User: How can an antibody grip a surface that mixes many positive charges with small hydrophobic patches? The site is on the ribonuclease toxin YhaV from Enterobacterales.

Target: MDFPQRVNGWALYAHPCFQETYDALVAEVETLKGKDPENYQRKAATKLLAVVHKVIEEHITVNPSSPAFRHGKSLGSGKNKDWSRVKFGAGRYRLFFRYSEKEKVIILGWMNDENTLRTYGKKTDAYTVFSKMLKRGHPPADWETLTRETEETH

Starting antibody Fv: VH: EVQLVESGAEVKKPGSSVKVSCKASGDTFKDLFVSWVRQAPGQGLEWMGGIDAYLGDANYAQKFQGRVTITADESTSTAYMELSSLRSEDTAVYYCARALSDAFGIVLLSGALDVWGQGTTVTVSS VL: QSALTQPASVSGSLGQSVTISCTGSSSDGDDLDEVSWYQQHPGKAPNLMIYDSKRASGVSNRFSGSKSGNTASLTISGLQAEDEADYYCSSDSDDNAYVFGGGTKLTVL

Structure prediction before any mutation:
């Protein structure tokens, strides 16, 4: 899947923080395909990439304002409350995004990988990692800054 | 539309292991989240862990980390929970349950458990 | 893991209303996120009644769920004899491991 792209009537963008994780997953799948073209689709990374695409194409871009994508206060208060997220993989994965209904824009902000699975109380936990990223401003919590950083890479 | 049928009652000695099966029917197995919940006699419900049947990714309650293994076998539409180093306090009814998919289906979800197996009684006694 | 606190028992008369509370641990510090409610009759598997304040399929509109801050509530109106059961809340929040409350025995007088 290429970014930017129009999906289900939304202009879909990937912030560099999401793009980095996404590209690493794609590269892993391409490596697996090169090693075993007949069986790579059964590998964990290939299945994960398929789920990520389904999450984007059949869930996020279908209704980004769904109450199912609202998180509690796990990212703290303030600007961080405006992040939406999708839970998948037995609750071990998160994909964080933001959107503007007025602009019909969705920005994919970040997703965790197998090194940052949701593991409550561990420092490698997906929420712990993303909270630290937001405190460092990468991705930024402010919509205008987030949009600018995303446009600079596209 | 999903039914969950568990394996039969088990009597075990302390220090041994038990493996309970949960066979799913009615839906595509790969679209299931299966949780395992136990209930000791006269006690409440206790979540043990769960698995995404498609990704094969399992998540465990901290209390059971290191003693419980949850797996899925798509070819038989069956999930398994294995609990090792059994103690008398592991005597309980063991349920499998499907986590409710939101209106979106598949691998996206909350821990709401909408379909339950009939329960498997495991008795640990010497 | 955080704990969910429920009263051990509640009672109500036929035709009345009763409310069962579910309170998250203060050590968590966060509001409850998604809360589900289960009914369990003796010798039977639990049955999902409420998830995220919505009724599960086929559940009577006498059952309703609400959440405010760190407390969720199950309200059963027009109590009937078959409502006598154990009731459990559960939470699947972003900060908490999935957990059940201790359970509440409802007695219908």
């Amino acid at each position: 899947m290429d970014f930017p792209q129009r999906v289900n009537g939304w202009a879909l963008y990937a912030h560099p923080c999401f793009q980095e994780t996404y590209d690493a997953l794609v590269a892993e799948v391409e490596t697996l395909k090169g090693k075993d073209p007949e069986n790579y689709q059964r590998k964990a990374a290939t299945k994960l990439l398929a789920v990520v695409h389904k999450v984007i194409e059949e869930h996020i871009t279908v209704n980004p304002s769904s109450p199912a994508f609202r998180h509690g206060k796990s990212l703290g208060s303030g600007k961080n409350k405006d992040w939406s997220r999708v839970k998948f993989g037995a609750g071990r994965y998160r994909l964080f995004f933001r959107y503007s209904e007025k602009e019909k824009v969705i920005i994919l902000g970040w997703m965790n990988d197998e090194n940052t699975l949701r593991t409550y109380g561990k420092k490698t936990d997906a929420y712990t990692v993303f909270s630290k990223m937001l405190k460092r401003g990468h991705p930024p919590a402010d919509w205008e800054t987030l949009t600018r950083e995303t446009e600079e890479t596209h | 539309e999903v039914q969950l049928v568990e394996s039969g009652a088990e009597v075990k000695k302390p220090g041994s292991s038990v493996k309970v099966s949960c066979k799913a029917s009615g839906d595509t197995f790969k679209d299931l989240f299966v949780s395992w919940v136990r209930q000791a006699p006269g006690q409440g419900l206790e979540w043990m862990g769960g698995i995404d049947a498609y990704l094969g990714d399992a998540n465990y309650a901290q209390k059971f980390q290191g003693r419980v293994t949850i797996t899925a076998d798509e070819s038989t539409s069956t999930a398994y929970m294995e609990l090792s180093s059994l103690r008398s306090e592991d005597t309980a009814v063991y349920y499998c349950a499907r986590a409710l998919s939101d209106a979106f289906g598949i691998v996206l979800l909350s821990g709401a458990l909408d379909v339950w197996g009939q329960g498997t009684t495991v008795t640990v006694s010497s | 893991q955080s704990a969910l606190t429920q009263p051990a028992s509640v009672s109500g008369s036929l035709g009345q209303s009763v409310t069962i509370s579910c309170t998250g641990s203060s050590s968590d510090g966060d509001d409850l996120d998604e809360v589900s409610w289960y009914q369990q009759h003796p010798g039977k598997a639990p049955n999902l009644m409420i998830y995220d304040s919505k009724r599960a399929s086929g559940v009577s509109n006498r059952f309703s769920g609400s959440k405010s801050g760190n407390t969720a509530s199950l309200t059963i109106s027009g109590l009937q004899a078959e409502d006598e059961a154990d009731y459990y809340c559960s939470s699947d929040s972003d900060d908490n491991a999935y957990v059940f409350g201790g359970g509440t025995k409802l007695t219908v007088l």

Expert: In general, it has to repay the cost of pulling water away from charged groups while fitting the nonpolar surface between them. All structures and binding outcomes here are computed predictions, not measurements. H: and L: mark the binder's heavy and light chains, unprefixed residues are the target's, and numbering is sequential along each chain. The reference is the best design so far.

User: The first trial swaps H:Leu55 to His, H:Val107 to Ile, L:Asp30 to Asn and L:Asp92 to Ile. Does that favour binding or disfavour it?

Expert: It strongly disfavours predicted binding. In the reference, H:Leu55 rests against Lys47 and Val51, H:Val107 meets Phe88, L:Asp30 grazes Lys73, and L:Asp92 forms a salt bridge with Lys87. Removing acids beside lysines may hurt, but the variant has no reliable pose and no single swap can be blamed.

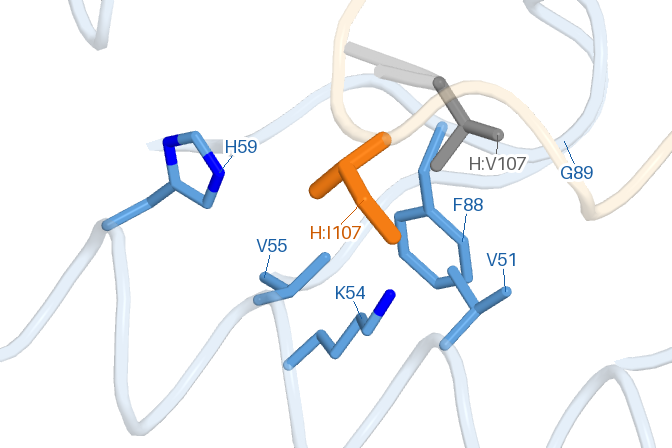
H:Val107 to Ile near Val55, His59 and Phe88, with the old side chain gray, the new one orange and target residues blue. Throughout, dashed lines are the polar contacts of just the one model drawn; the text follows the consensus of the predictions, so the two can differ.

User: Does H:Leu109 to Ile, in CDR-H3, do anything to binding at all?

Expert: Yes, it is predicted to weaken it. Neither side chain keeps a steady hold on the target, so the contacts don't explain the loss.

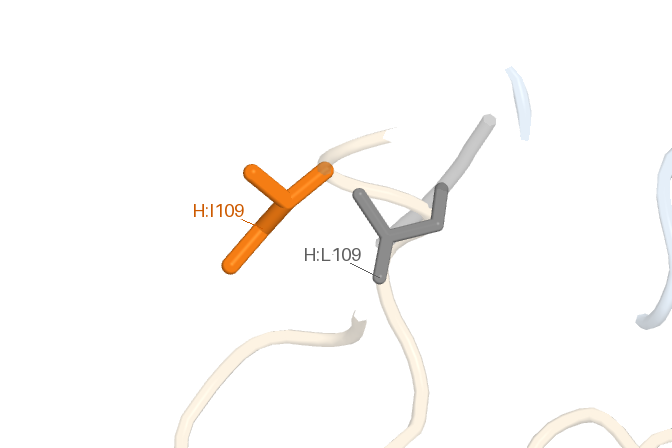
H:Leu109 to Ile, with the old binder overlaid on the new pose and no target residue close enough to draw.

User: Do H:Asp57 to Glu and L:Ser93 to Gly improve binding, or are they a liability?

Expert: Neither; the prediction is neutral and the reference stays. The longer glutamate in CDR-H2 turns glancing contacts into a salt bridge with Arg92 and packing on Tyr93, while H:Leu108 gains Ala90. The light-chain position makes no steady contact either way, but neighbouring L:Asp94 loses its Arg85 salt bridge and hydrogen bonds to Gly72 and Arg118. Gains and losses may cancel.

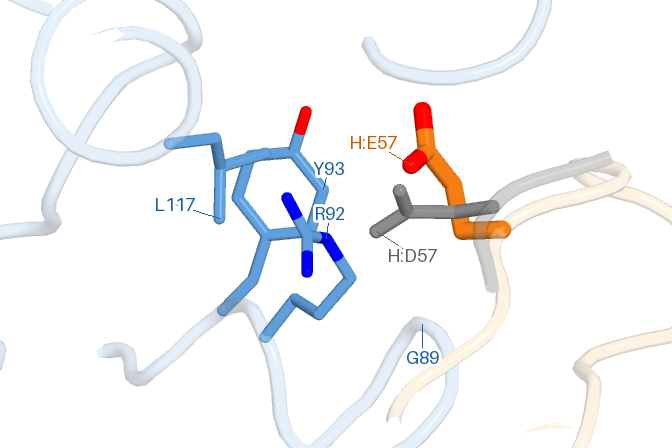
H:Asp57 to Glu beside Gly89, Arg92 and Tyr93.

User: After H:Leu108 to Ile and H:Ser110 to Leu, how well does this binder bind?

Expert: Much less well, the model predicts. H:Leu108 only brushes Lys87, whereas isoleucine settles against His59. H:Leu110 skims Ala90 and Gly91, where serine has no steady contact. H:Phe104 also gains Glu58, and L:Asn96 bonds to the Arg118 backbone, so the contacts leave the drop unexplained.

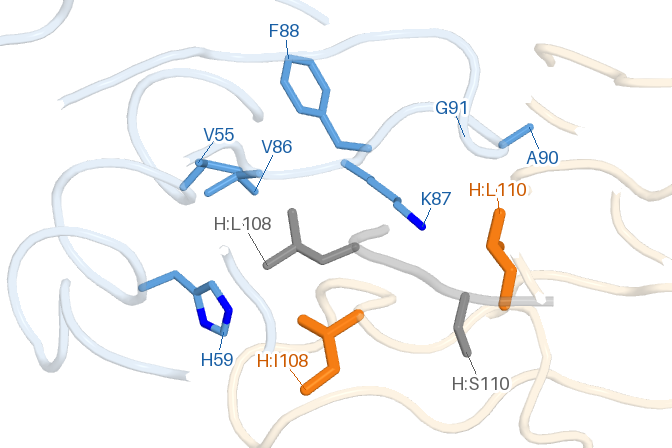
H:Leu108 to Ile and H:Ser110 to Leu near His59, Lys87, Ala90 and Gly91.

User: Does L:Asp94 to Gln favour binding or disfavour it?

Expert: Neither, it seems from the prediction, so aspartate stays. This CDR-L3 residue forms salt bridges with Arg85 and Arg94 and hydrogen bonds with Gly72, Arg118 and Tyr127. Glutamine merely grazes Asp125. However, the pose shifts, pairing L:Glu34 with Arg85 and Lys87, and L:Asp92 with Arg94. Other acids apparently take over the basic patch.

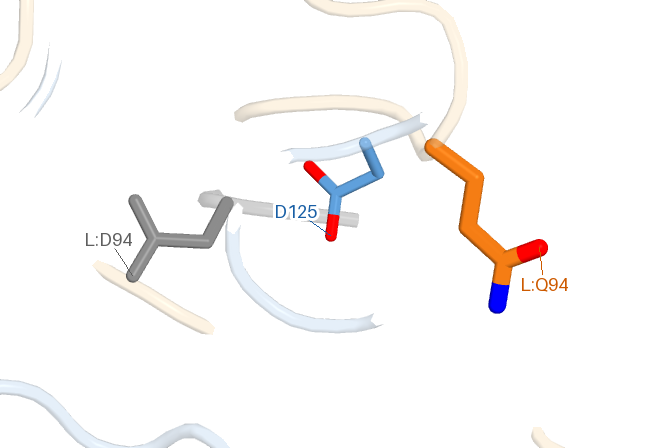
L:Asp94 to Gln near Asp125, with the old binder overlaid on the new pose.

User: Do H:Ile106 to Ser and L:Ala97 to Glu do anything to binding?

Expert: Yes, they strengthen predicted binding, and both enter the reference. H:Ile106 leans on Lys54, whereas serine sits against Val51 and makes a backbone-to-backbone hydrogen bond with Gly89. A smaller side chain may let CDR-H3 approach that target loop. Neither L:Ala97 nor its replacement has a steady contact, though the trial doesn't separate the swaps.

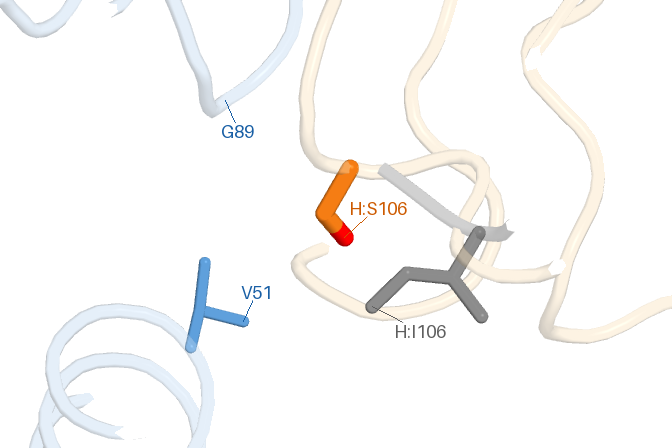
H:Ile106 to Ser beside Val51 and Gly89, with the old binder overlaid on the new pose.

User: Does H:Leu109 to Phe improve binding, or is it a liability?

Expert: It's a large predicted liability. Leucine just reaches His59, while phenylalanine lies against Lys87, Ala90 and Gly91 and pairs backbones with Lys87. H:Leu108 gains His59 and Val86, but H:Ser106 loses Val51 and Gly89, and H:Val107 loses His59. The ring seems to rearrange the loop at the expense of more useful contacts.

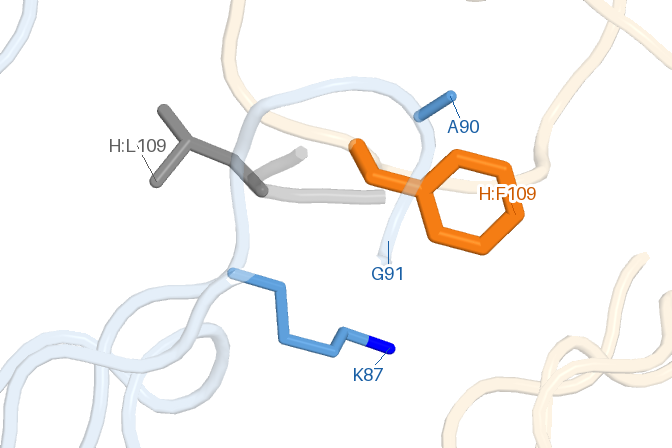
H:Leu109 to Phe near Lys87, Ala90 and Gly91, with the old binder overlaid on the new pose.

User: After H:Phe33 to Tyr, H:Asp57 to Ile, L:Glu34 to Pro and L:Asn96 to Asp, how well does it bind?

Expert: Probably better, by the prediction, and all four are carried forward. H:Tyr33 keeps the ring contact with Ala90. H:Ile57 packs against Gly89, Arg92 and Tyr93, a surface aspartate hardly reaches, plausibly burying more nonpolar area. L:Asp96 adds a hydrogen bond from its backbone to Tyr120, while L:Pro34, like the glutamate, has no steady contact. Elsewhere, L:Asp31 pairs with Arg70 and the L:Asp92 backbone bonds to Lys87. The credit belongs to the set.

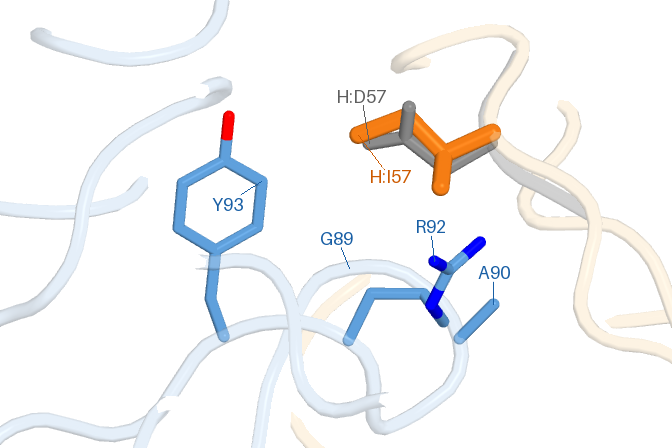
H:Asp57 to Ile beside Gly89, Ala90, Arg92 and Tyr93.

User: Do H:Tyr54 to Ile, H:Ala58 to Gly, H:Asn59 to Asp and L:Asp94 to Ser favour binding or disfavour it?

Expert: They heavily disfavour it in the model. H:Ile54 keeps Lys47 packing but loses the hydrogen bond there and the Val51 contact. H:Gly58 preserves the backbone bond to Arg92, and H:Asp59 gives up Ala90. L:Ser94 abandons the network around Arg85 and Arg94, this time with no other acid stepping in. That may matter, but the CDR-H2 swaps could share the blame.

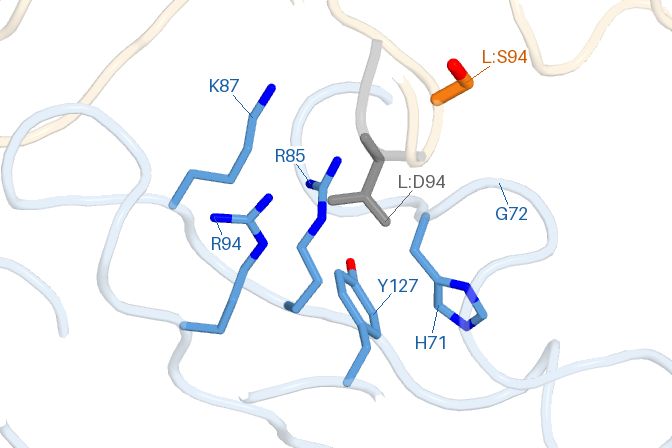
L:Asp94 to Ser among Gly72, Arg85, Arg94 and Tyr127.

User: Do H:Asp31 to Asn and H:Leu109 to Ile do anything to binding at all?

Expert: Not really; they are predicted to be neutral and aren't kept. The CDR-H1 position has no steady contact either way, and isoleucine loosens H:Leu109's contact with Ala68. L:Asp28 loses Lys73 and L:Asp31 loses Arg70, at no evident net cost.

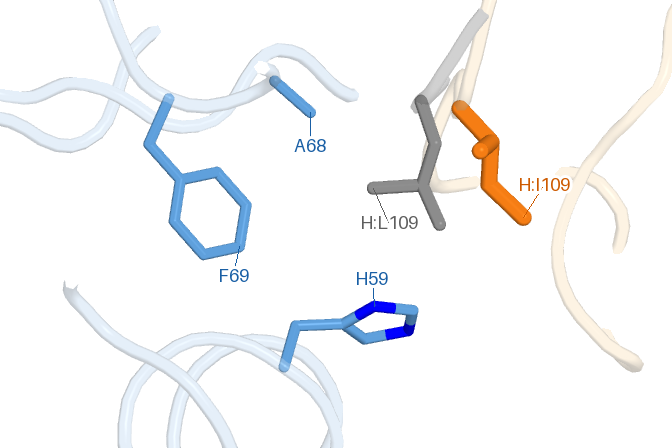
H:Leu109 to Ile near His59, Ala68 and Phe69.

User: Do H:Asp52 to Tyr, H:Leu55 to Trp, H:Asn59 to Leu and H:Val107 to Tyr improve binding, or are they a liability?

Expert: They're a severe predicted liability. In the reference, H:Asp52 meets Gly89, H:Leu55 fits against Lys47, Leu48 and Val51, H:Asn59 bonds to the Ala90 backbone, and H:Val107 touches His59. Large rings may not fit these places, but the variant can't be placed reliably enough to tell.

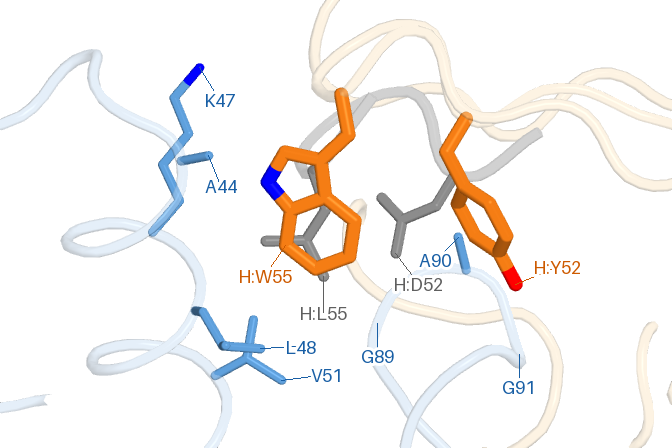
H:Leu55 to Trp and H:Asp52 to Tyr near Lys47, Leu48, Val51 and Gly89.

User: After H:Leu55 to Trp, H:Leu109 to Phe, L:Asp92 to Tyr and L:Asp95 to Phe, how well does it bind?

Expert: It is expected to bind far less well, and its pose is uncertain. The swaps replace leucines that touch the Val51 helix and Ala68. They also remove the charge that pairs with Lys87, along with L:Asp95, which hydrogen-bonds to Lys73 and Ser74. Added bulk and lost charge are both plausible causes.

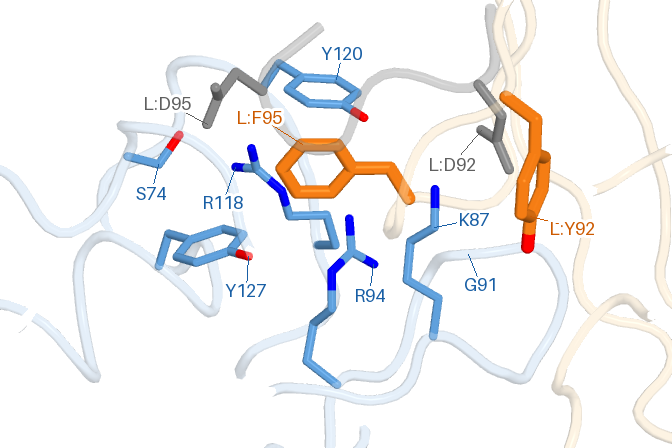
L:Asp95 to Phe and L:Asp92 to Tyr near Ser74, Lys87 and Arg94, with the variant overlaid on the earlier pose.

User: Do H:Leu55 to Thr and H:Val107 to Ser favour binding or disfavour it?

Expert: They disfavour computed binding. Threonine only skims the helix that leucine covers, and serine lets go of His59. H:Asp52 loses Gly89, and H:Ser106 loses Val51 and Gly89. These small polar side chains probably offer too little nonpolar surface to seat the loops.

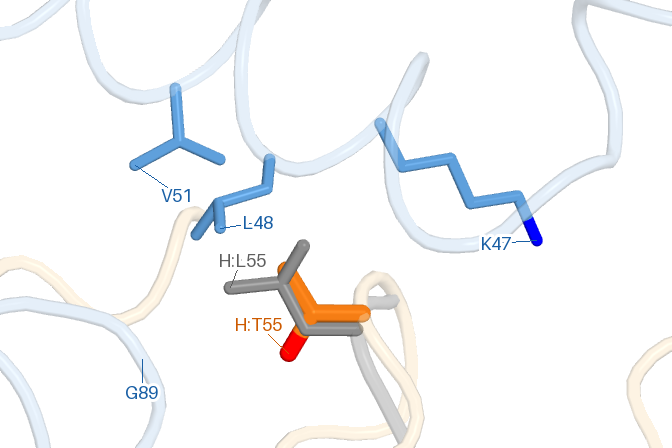
H:Leu55 to Thr beside Lys47, Leu48, Val51 and Gly89.

User: Does H:Leu108 to Val do anything to binding?

Expert: Not really; the prediction is about level, so leucine stays. Packing moves from Ala90 to Lys87, while L:Asp31 loses Arg70 and L:Asp92 loses its backbone bond to Lys87. Valine retains leucine's backbone pairing with Lys87, which may explain the tolerance.

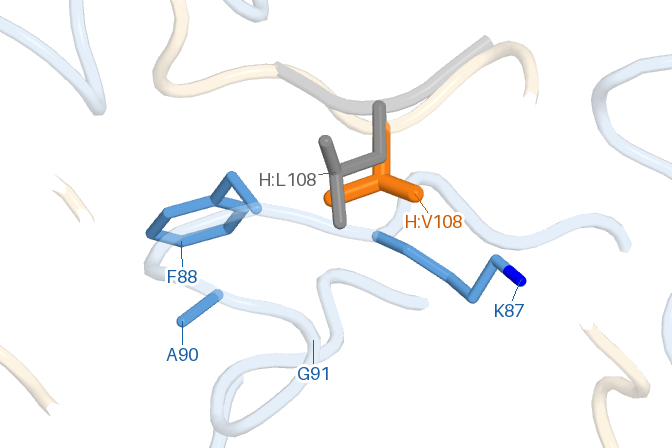
H:Leu108 to Val beside Lys87, Phe88, Ala90 and Gly91.

User: On the present reference, does H:Leu109 to Ile alone improve binding, or is it a liability?

Expert: It improves predicted binding and joins the reference. The contacts don't show why, since this residue leaves Ala68, H:Ile57 loses Gly89 and L:Asp31 loses Arg70. The same swap hurts the starting design and is neutral alongside H:Asp31 to Asn, so its effect appears to depend on the surrounding sequence.

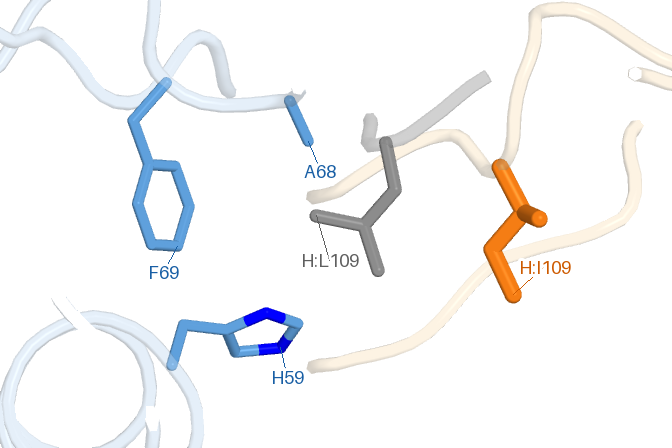
H:Leu109 to Ile with His59, Ala68 and Phe69.

User: After H:Asp102 to Gly, H:Ala103 to Asp, H:Phe104 to Arg and H:Ser110 to Leu, how well does it bind?

Expert: Probably less well, according to the model. H:Gly102 loses His59, H:Asp103 loses Lys54, and H:Arg104 only brushes Lys54, where phenylalanine covers both it and Ala50. H:Leu110, like serine, makes no steady contact. The new acid forms no salt bridge, suggesting that Lys54 serves here as a packing surface.

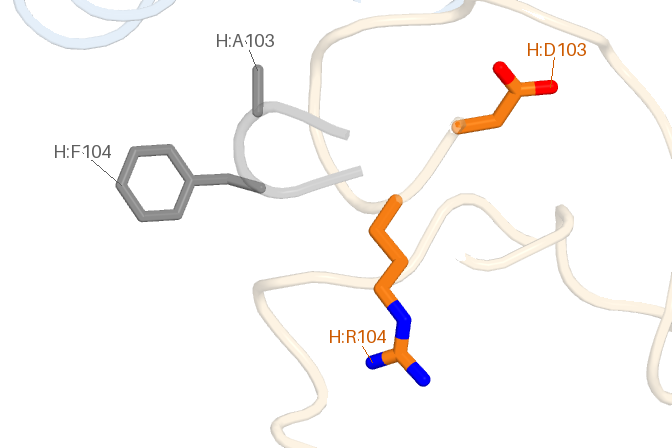
H:Phe104 to Arg and H:Ala103 to Asp, with the old binder overlaid on the new pose and no target residue close enough to draw.

User: Does H:Ser106 to Trp favour binding or disfavour it?

Expert: It disfavours predicted binding. Tryptophan keeps Val51 and reaches Lys54, but the backbone bond to Gly89 disappears and H:Ala103 loses Lys54. Isoleucine also lacks that bond, which supports the idea that this position suits a small residue.

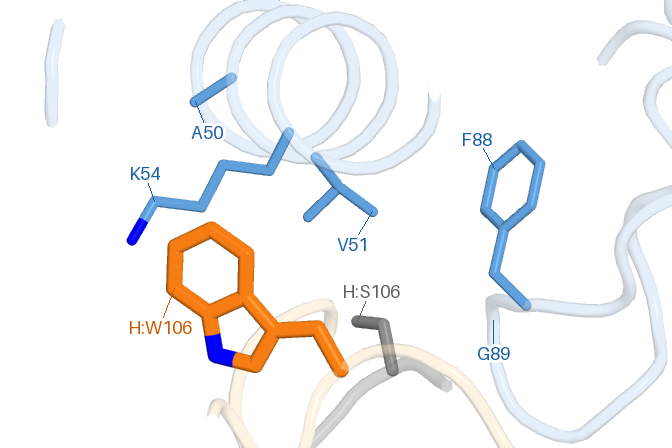
H:Ser106 to Trp among Val51, Lys54, Phe88 and Gly89.

User: Which design is best overall?

Expert: The one combining H:Phe33 to Tyr, H:Asp57 to Ile, H:Ile106 to Ser, H:Leu109 to Ile, L:Glu34 to Pro, L:Asn96 to Asp and L:Ala97 to Glu. It is predicted to bind far better than the start, with a confidently modelled interface.

Final design: VH: EVQLVESGAEVKKPGSSVKVSCKASGDTFKDLYVSWVRQAPGQGLEWMGGIDAYLGIANYAQKFQGRVTITADESTSTAYMELSSLRSEDTAVYYCARALSDAFGSVLISGALDVWGQGTTVTVSS VL: QSALTQPASVSGSLGQSVTISCTGSSSDGDDLDPVSWYQQHPGKAPNLMIYDSKRASGVSNRFSGSKSGNTASLTISGLQAEDEADYYCSSDSDDDEYVFGGGTKLTVL

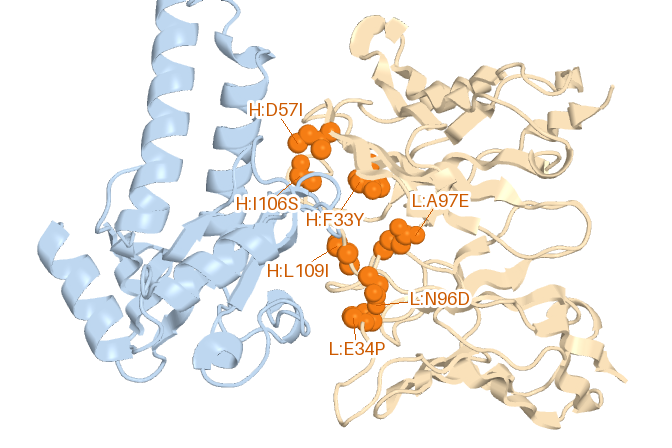
The final complex, with the target pale blue, the binder pale orange and side chains that differ from the start as orange spheres.

User: What does this target want from a binder?

Expert: The predictions favour light-chain acids facing the basic patch: L:Asp92 at Lys87, L:Asp94 at Arg85 and Arg94, and L:Asp30 and L:Asp95 around Lys73. On the heavy chain, they favour aromatic or medium-sized nonpolar side chains: H:Tyr54 and H:Leu55 on Lys47 and Val51, H:Phe104 on Ala50 and Lys54, H:Val107 on His59, H:Tyr33 on Ala90, and H:Ile57 on Arg92 and Tyr93. Compact H:Ser106 and polar H:Asn59 supply hydrogen bonds to the backbone of Gly89 and Ala90.

They disfavour large rings in place of H:Ser106 or H:Ile109. With less certainty, because those swaps come in groups, they also disfavour making H:Leu55 bulky or polar, putting charges at H:Ala103 and H:Phe104, and removing CDR-L3 acids when no other acid takes over.